# Interface mutations in a nanobody against a BlaI/MecI/CopY family regulator

The starting design is a 116-residue nanobody (VHH) that sits against strands and neighbouring loops of its target, a BlaI/MecI/CopY family transcriptional regulator from Enterococcus sp. HY326. All structures and binding changes are computed predictions, not laboratory measurements.

Target sequence: MDRLTKRERQILEVFWRTNQPLSIADVIEQDPDLNKNTVAAVVKKLFVNNLLEIGGIGYNKTALTRQYLPTISEEQFIAQEMSQDSLSKLVTNFIDTTKDMESLNELEKQILERKKLIKKDRN

Starting design: EVQLQASGGGLVQAGGSLRLSCAASRSISSMLYMGWYRQAPGKQRELVASITKSGKIYYPDSVKGRFAISRDNAENTVYLQMNSLKPEDTAVYYCNTEDEDFRNFWGQGTQVTVSS

Backbone model:
């Protein structure tokens, strides 16, 4: 995964937080400090790099425009940038600091299911 | 060029279900996305389900949990399963795709009418 510039990350974060297909105009509406030409150039780069894909067509005023979705979640993107050691430390810190018993119970369930799958795959 | 044939609409009571089909005249495995849109009288056409080339699926909140999009690449067909239908789901439903050459195609609509 190539490193993103500050601006590229800013634009990709708009897609992650909105949870819907967005056109270039929609991105600008979400973050008015962004320049249209910059957004257009970054969206093209993210599409070519397979961080965005086309997910539909919609109206921008009277014109039909392409709408984009991210190919991976913010969590998946962050995990790809982290070393295995850093990721393990992040998970350990969450476990050590959370006061939410339901979150801990859900994590325990997922860990157990994963261990079962790994044990089966060893055959 | 791709021809899309949408079918499966009809009249149904509120709470009922319908399954729409959209048959494509060519392979859908290379399409950038397949989408279902609807248009009620006096309203703009709106997206109600989309499945991307990578298989990522989107639904707006108005239909999430009630509608399910799926595709069958072997049959070149996209489906929309609509459950727990409401009178506000009454519209003409259209399927839509874009190919790898960025050419956009629409099917003919199929009418869905949900009576209270």
């Amino acid at each position: 995964m190539d490193r993103l510039t500050k601006r590229e990350r800013q634009i990709l974060e708009v897609f992650w937080r909105t949870n819907q297909p967005l056109s270039i105009a929609d991105v600008i509406e979400q973050d008015p400090d962004l320049n249209k030409n910059t957004v257009a150039a970054v969206v093209k780069k993210l599409f070519v790099n397979n961080l965005l894909e086309i997910g539909g067509i919609g109206y921008n005023k009277t014109a039909l425009t392409r709408q984009y979705l991210p190919t991976i979640s913010e969590e998946q993107f962050i995990a790809q940038e982290m070393s295995q050691d850093s990721l393990s430390k992040l998970v350990t810190n969450f476990i050590d600091t959370t006061k939410d018993m339901e979150s801990l119970n859900e994590l325990e369930k997922q860990i157990l299911e994963r261990k079962k799958l790994i044990k089966k795959d060893r055959n | 060029e791709v021809q899309l044939q949408a079918s499966g609409g009809g009249l149904v009571q509120a709470g009922g279900s319908l399954r729409l089909s959209c048959a494509a005249s060519r392979s859908i495995s290379s399409m950038l996305y397949m989408g279902w849109y609807r248009q009620a009288p006096g309203k703009q056409r709106e997206l109600v389900a989309s499945i991307t080339k990578s298989g990522k699926i989107y639904y707006p909140d108005s239909v999430k949990g009630r509608f399910a999009i799926s595709r069958d690449n072997a049959e070149n067909t996209v489906y929309l399963q609509m459950n727990s239908l409401k009178p506000e789901d009454t519209a003409v439903y259209y399927c839509n795709t874009e190919d790898e050459d960025f050419r956009n195609f629409w099917g003919q609509g199929t009418q869905v009418t949900v009576s209270s």

Residues are numbered sequentially along each chain, not by an antibody scheme. In the binder's CDR1, Y33 lies over target strand residues I54, G55 and G56. In CDR2, S50 hydrogen-bonds to the backbone of target G55, T52 and S54 hydrogen-bond to target E53, and K56 and Y58 reach target loops. In CDR3, E98 forms a salt bridge with target R66, and F102 touches target F47, I54 and R66. Framework residues Y37 and W106 meet target I57.

## F102Y and N104E

Binding-wise, the F102Y/N104E mutant is predicted to be impaired, so the starting design remains the working design. Both mutations lie in CDR3. Y102 keeps the phenylalanine's contacts with target F47, I54 and R66 and adds a backbone hydrogen bond to R66. E104 rests against target I57 as the asparagine does, and binder Y33 now reaches I57 too. These contacts do not explain the decline, and this mutant alone cannot assign it to either mutation.

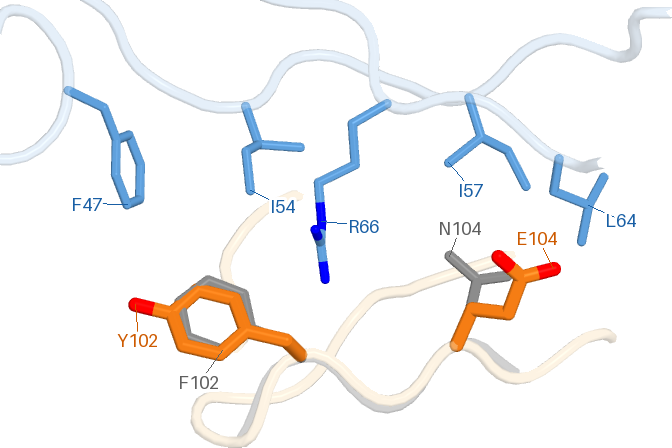
F102Y and N104E near target F47, I54, I57 and R66, with old side chains in gray, new ones in orange and target residues in blue. The close-ups each come from a single predicted structure, whose polar contacts are dashed; the discussion ignores those that don't recur across predictions.

## N104E

The takeaway for N104E alone is that predicted binding deteriorates. N104 sits against target I57, whereas the glutamate only grazes it. A negative charge plausibly suits this hydrophobic neighbour less well than a neutral amide, which could also account for the double mutant's result. N104 stays.

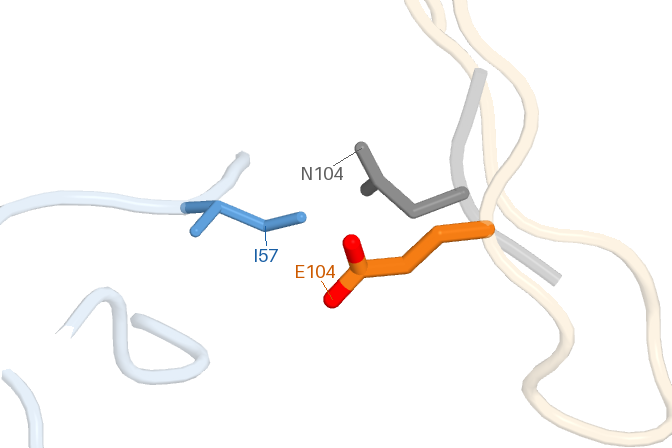
N104E beside target I57.

## L32V and Y58W

The verdict on the L32V/Y58W mutant is a binder predicted to be about equivalent. In CDR1, V32 settles against target I54, which the leucine hardly reaches. In CDR2, W58 keeps the contacts with target Q20 and P21 and hydrogen-bonds to the backbone of target N19. However, binder F102 loses its packing against target R66, and binder W106 leaves target I57. Gains and losses may cancel, and neither mutation is kept.

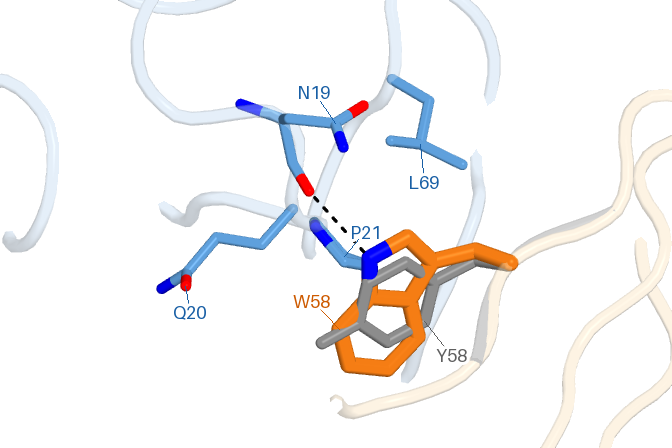
Y58W with target N19, Q20, P21 and L69.

## K53M and Y58H

In terms of binding, the K53M/Y58H mutant is modelled as impaired. Binder residue 53, in CDR2, only brushes target E53 whether it is lysine or methionine, and H58 retains the tyrosine's contacts with target Q20 and P21. The contacts therefore show no cause. Removing a positive charge near a glutamate could matter, as could shrinking the ring, but the effects are not separated. Both mutations are dropped.

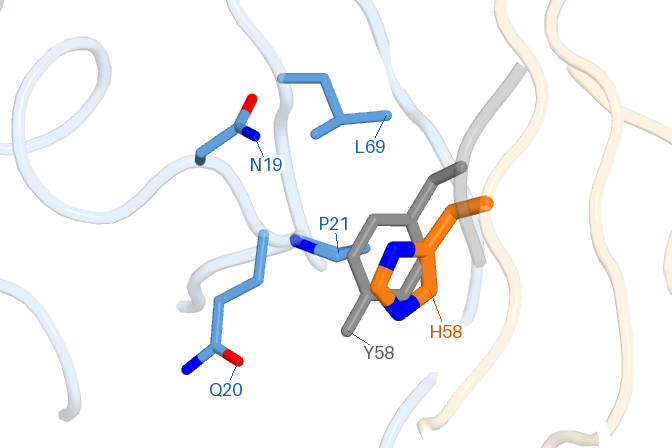
Y58H with target N19, Q20, P21 and L69.

## Y33F

For Y33F, the takeaway is that predicted binding improves. Without its hydroxyl, the CDR1 ring still covers target I54, G55 and G56 and also contacts I57, so a less polar ring may sit more easily on this nonpolar stretch. Elsewhere, binder K56 meets target T71, binder N104 meets target L64, and binder W106 hydrogen-bonds to target Y59, while binder F102 loses its packing against target R66. The benefit may thus be spread across the interface. Y33F enters the working design.

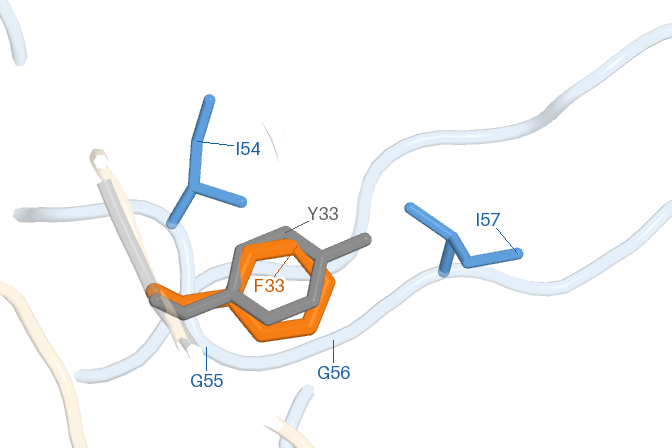
Y33F with target I54, G55, G56 and I57.

## Y58R and F102W

For the Y58R/F102W mutant, the computed verdict is a severely impaired binder. Y58 in the working design lies along target N19, Q20 and P21, but R58 retains only P21. W102 preserves the phenylalanine's contacts and adds packing against target R66. Binder Y37 and Q44 gain contacts, while binder F33 and N96 lose target I57 and binder N104 loses target L64. Replacing a flat ring with a flexible, charged chain at position 58 is a plausible cause, although the pair does not isolate it. Neither mutation is kept.

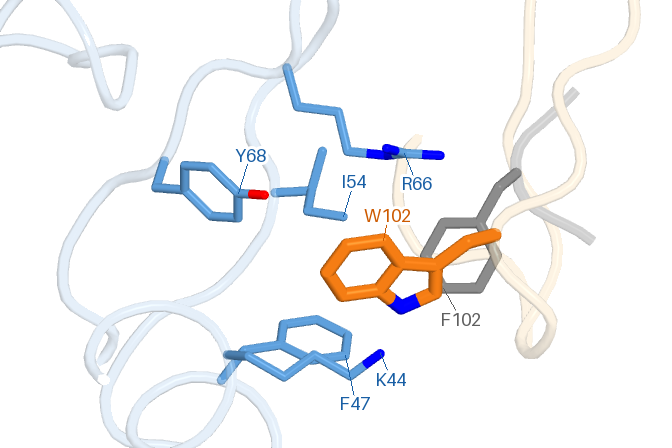
F102W with target K44, F47, I54, R66 and Y68.

## K56I

Binding-wise, the K56I mutant is predicted to be improved. Both side chains at this CDR2 position rest on target loop residue T71, and binder F102 regains its packing against target R66. Isoleucine may supply the loop contact without the cost of restraining a long, charged side chain. K56I joins Y33F in the working design.

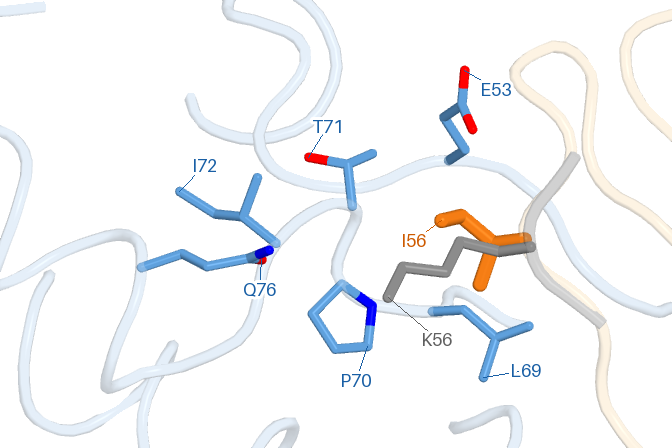
K56I with target E53, L69, P70 and T71.

## M31L and E98M

The takeaway for M31L with E98M is that modelled binding improves. Residue 31, in CDR1, has no stable target contact before or after. In CDR3, M98 gives up the salt bridge to target R66 but still lies against that residue and also reaches target I54. Binder F102 loses its contact with I54 and its backbone hydrogen bond to R66.

Methionine may suit the nonpolar surface of the isoleucine and the arginine's aliphatic stem, but an indirect contribution from M31L cannot be excluded. Both mutations are carried forward.

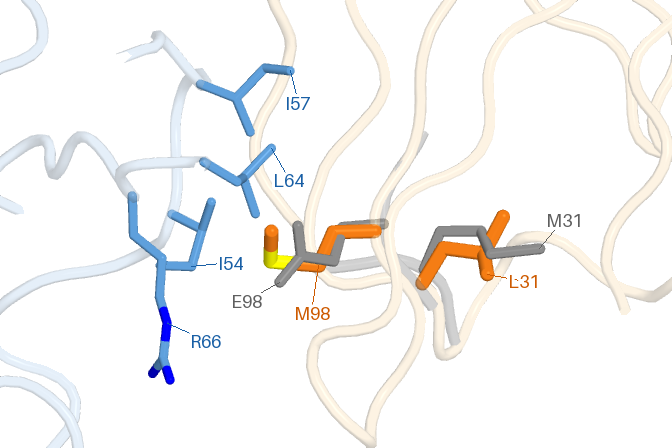
E98M and M31L with target I54, I57, L64 and R66.

## L32G

The verdict on L32G is a binder predicted to be impaired. L32 contacts target I54 in the working design, and glycine all but loses that contact. Binder T52 also leaves target L69, and the hydrogen bond from binder W106 to target Y59 disappears. Removing the side chain probably costs packing and may loosen CDR1. L32 stays.

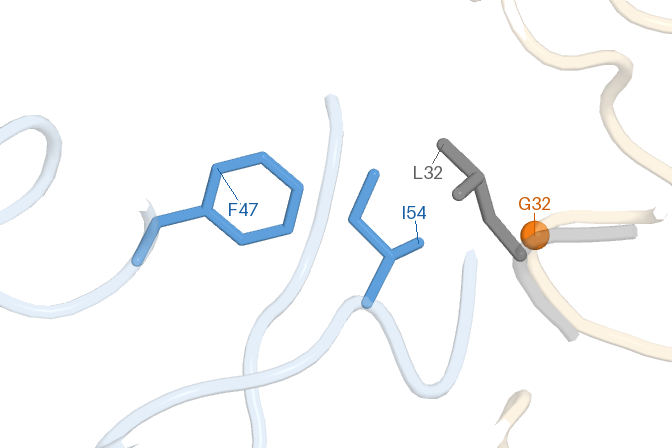
L32G with target F47 and I54.

## S50V

In binding terms, the S50V mutant is predicted to be severely impaired. The CDR2 serine hydrogen-bonds to the backbone of target G55, which valine's bulkier, nonpolar side chain cannot do. The mutant cannot be placed reliably on the target, so this explanation is inferred from the serine's contact alone. S50 is retained.

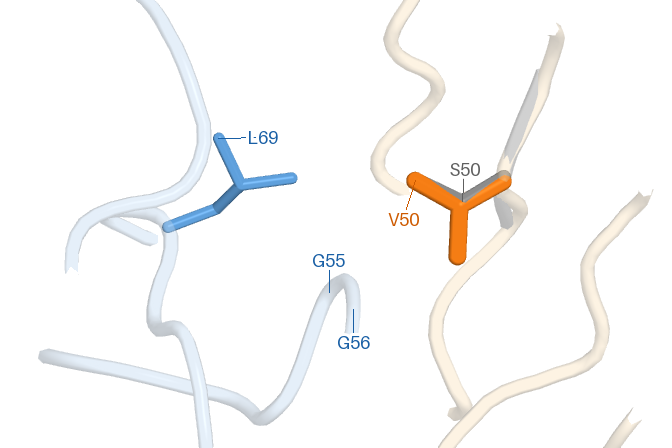
S50V laid onto the earlier design's pose, with target G55, G56 and L69.

## F33Y

For the reversion F33Y, the takeaway is that predicted binding holds roughly steady. The tyrosine keeps target I54, G55 and G56 but gives up I57. Binder Y37 now packs against that isoleucine and binder L32 reaches target F47, which may compensate. The earlier advantage of phenylalanine thus appears to depend on the surrounding sequence. The working design keeps F33.

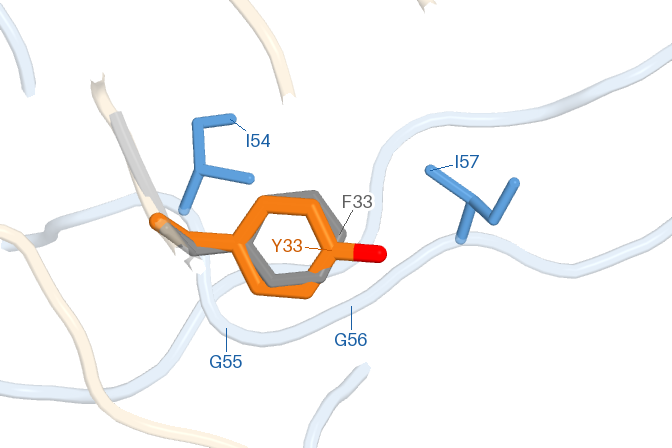
F33Y with target I54, G55, G56 and I57.

## Y58E

The computed verdict on Y58E is a greatly impaired binder. The tyrosine's contacts with target Q20 and P21 are lost, the glutamate lies against target L69 instead, and the nanobody shifts on the target. Aromatic rings stack well on proline, and a carboxylate probably cannot hold this loop in the same way. Y58 stays.

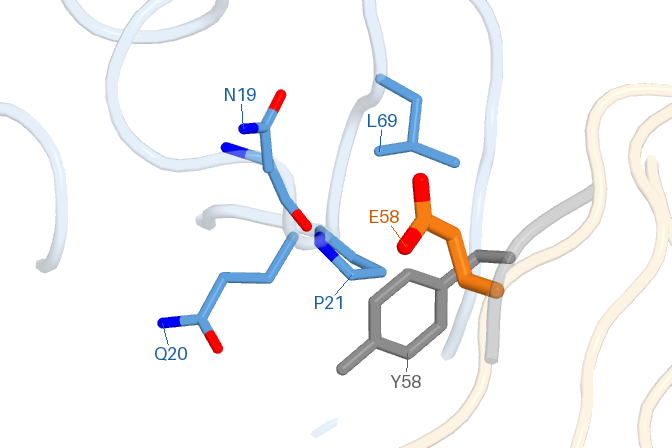
Y58E with target N19, Q20, P21 and L69.

## N96D

Binding-wise, the N96D mutant is expected to be essentially unchanged. N96, in CDR3, rests against target I57, while the similarly sized aspartate makes only marginal contact. This contact therefore seems to contribute little. The mutation is not adopted.

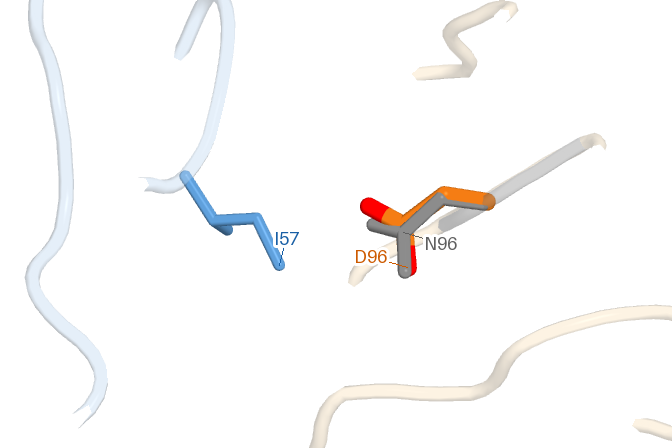
N96D beside target I57.

## F102Y

The takeaway for F102Y alone is that computed binding holds about steady. Y102 keeps target F47 and R66 and adds I54, while contact with target L69 passes from binder T52 to binder Y58. The shared ring probably does the work, with the hydroxyl merely tolerated. F102 remains.

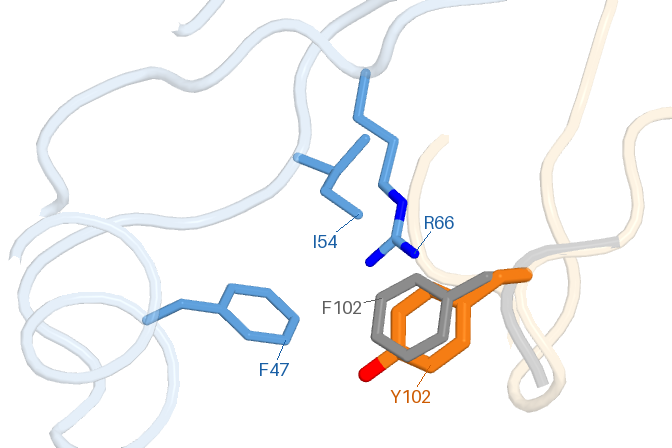
F102Y with target F47, I54 and R66.

## L32F

For L32F, the predicted verdict is a roughly equivalent binder. The phenylalanine keeps target I54 and extends to F47 on a target helix. Binder F102 gains target I54, and binder T52 loses target L69. The added hydrophobic bulk fits but brings no evident net benefit, so L32 is kept.

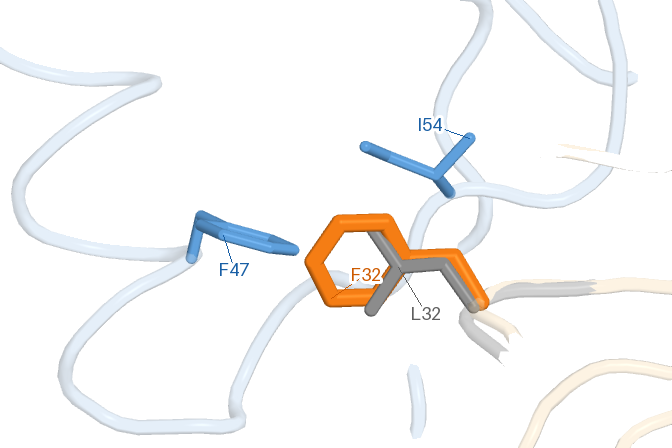
L32F with target F47 and I54.

## F102W

As modelled, binding of the F102W mutant is about unchanged. The larger ring keeps target F47 and R66 and adds I54, as tyrosine does. This tolerance points to Y58R as the likelier cause of the Y58R/F102W decline, although the working design has since changed. F102W is not adopted.

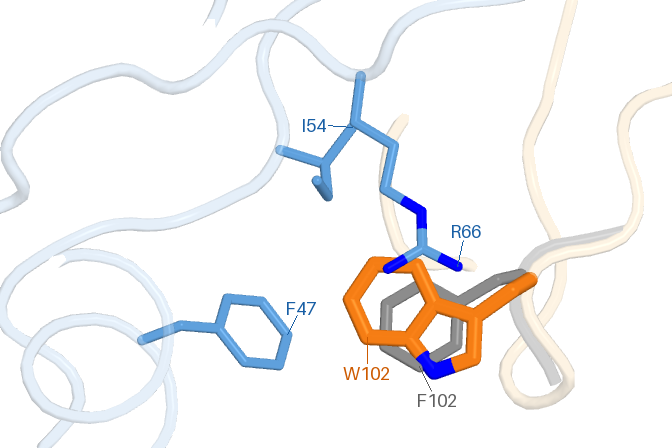
F102W with target F47, I54 and R66.

## L32R

With L32R, the takeaway is that predicted binding stays near level. The arginine contacts target I54, as leucine does, and also F47, presumably through its aliphatic stem. Binder Y58 replaces binder T52 against target L69. Position 32 appears to need a side chain without being selective about its chemistry. The working design keeps L32.

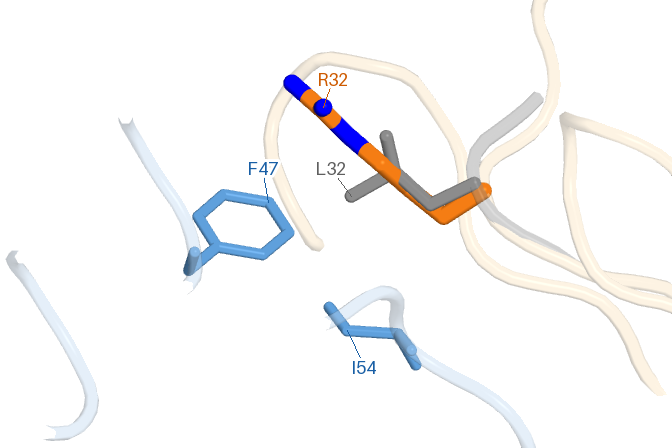
L32R with target F47 and I54.

## S50R

The verdict on S50R is a binder predicted to be severely impaired. R50 still hydrogen-bonds to the backbone of target G55 and also presses against it. However, binder F33 loses that glycine, and binder Y58 loses target Q20 and P21. The long side chain appears to crowd out its neighbours, suggesting that small size matters here even when the hydrogen bond survives. S50 stays.

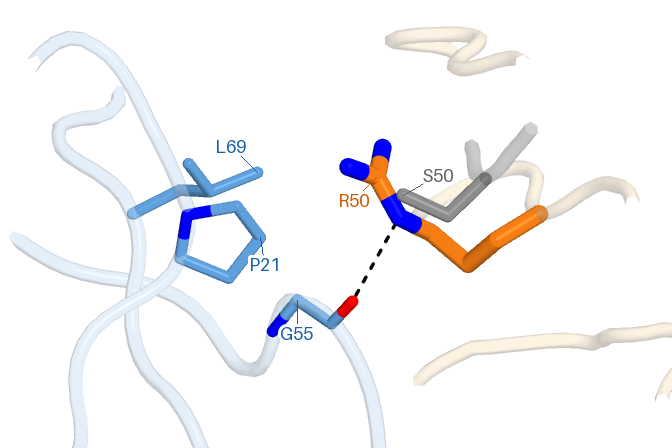
S50R with target P21, G55 and L69.

## I56S and F102Y

Binding-wise, the I56S/F102Y mutant is predicted to be impaired. Whereas I56 rests on target T71, S56 only skims target E53, P70 and T71. Y102 again adds target I54 to its contacts with F47 and R66. Because F102Y alone is about neutral in the same working design, the loss probably comes from I56S, whose short, polar side chain offers little packing. Neither mutation is kept.

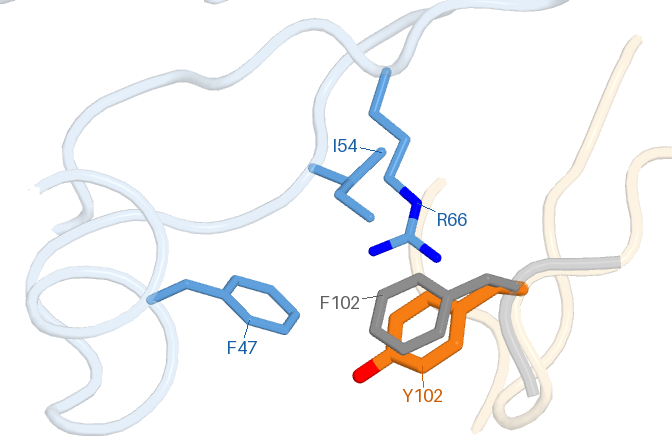
F102Y beside target F47, I54 and R66.

## The final design: M31L, Y33F, K56I and E98M

The best design overall carries these four mutations. It is predicted to bind far better than the starting design, and its interface is modelled with confidence.

Final design: EVQLQASGGGLVQAGGSLRLSCAASRSISSLLFMGWYRQAPGKQRELVASITKSGIIYYPDSVKGRFAISRDNAENTVYLQMNSLKPEDTAVYYCNTMDEDFRNFWGQGTQVTVSS

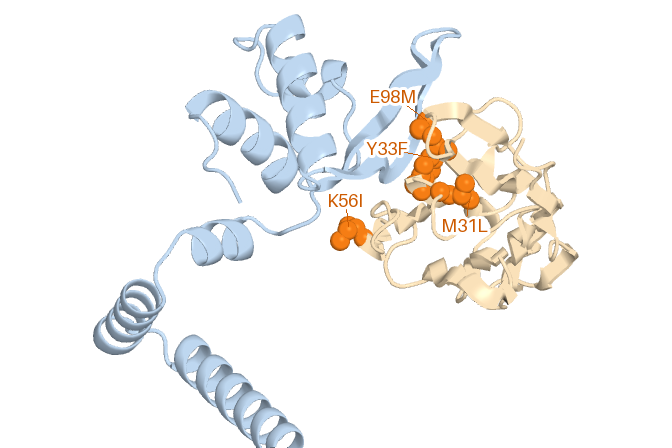
The whole final complex, with the target in pale blue, the binder in pale orange and side chains that differ from the start as orange spheres.

## What the predictions favor against this target

The predictions favor a binder that covers the target strand from E53 to I57 with nonpolar side chains while hydrogen-bonding to it. Binder Y37 and S50 bond to the backbone of target I57 and G55, respectively, and binder T52 and S54 engage target E53. Binder W106 contacts target I57 and Y59. Of these binder residues, only S50 is tested by mutation.

Binder positions 50 and 58 appear the most sensitive. Position 50 favors a small hydrogen-bonding serine. Position 58 favors a large aromatic ring against target Q20 and P21, either tyrosine or possibly tryptophan, which is tested only alongside another mutation.

Around them, the predictions favor isoleucine at binder position 56 against target T71, and methionine at 98 against target I54 and R66, the latter supported only together with M31L. Position 33 accepts phenylalanine or tyrosine in the final sequence, and position 102 accepts either of these or tryptophan. Position 32 tolerates varied side chains that reach target I54.

The changes to avoid in the binder are valine or arginine at 50, glutamate and probably arginine at 58, glycine at 32, glutamate at 104, and probably serine at 56. Larger side chains at 32 and 102 add contacts without improving predicted binding.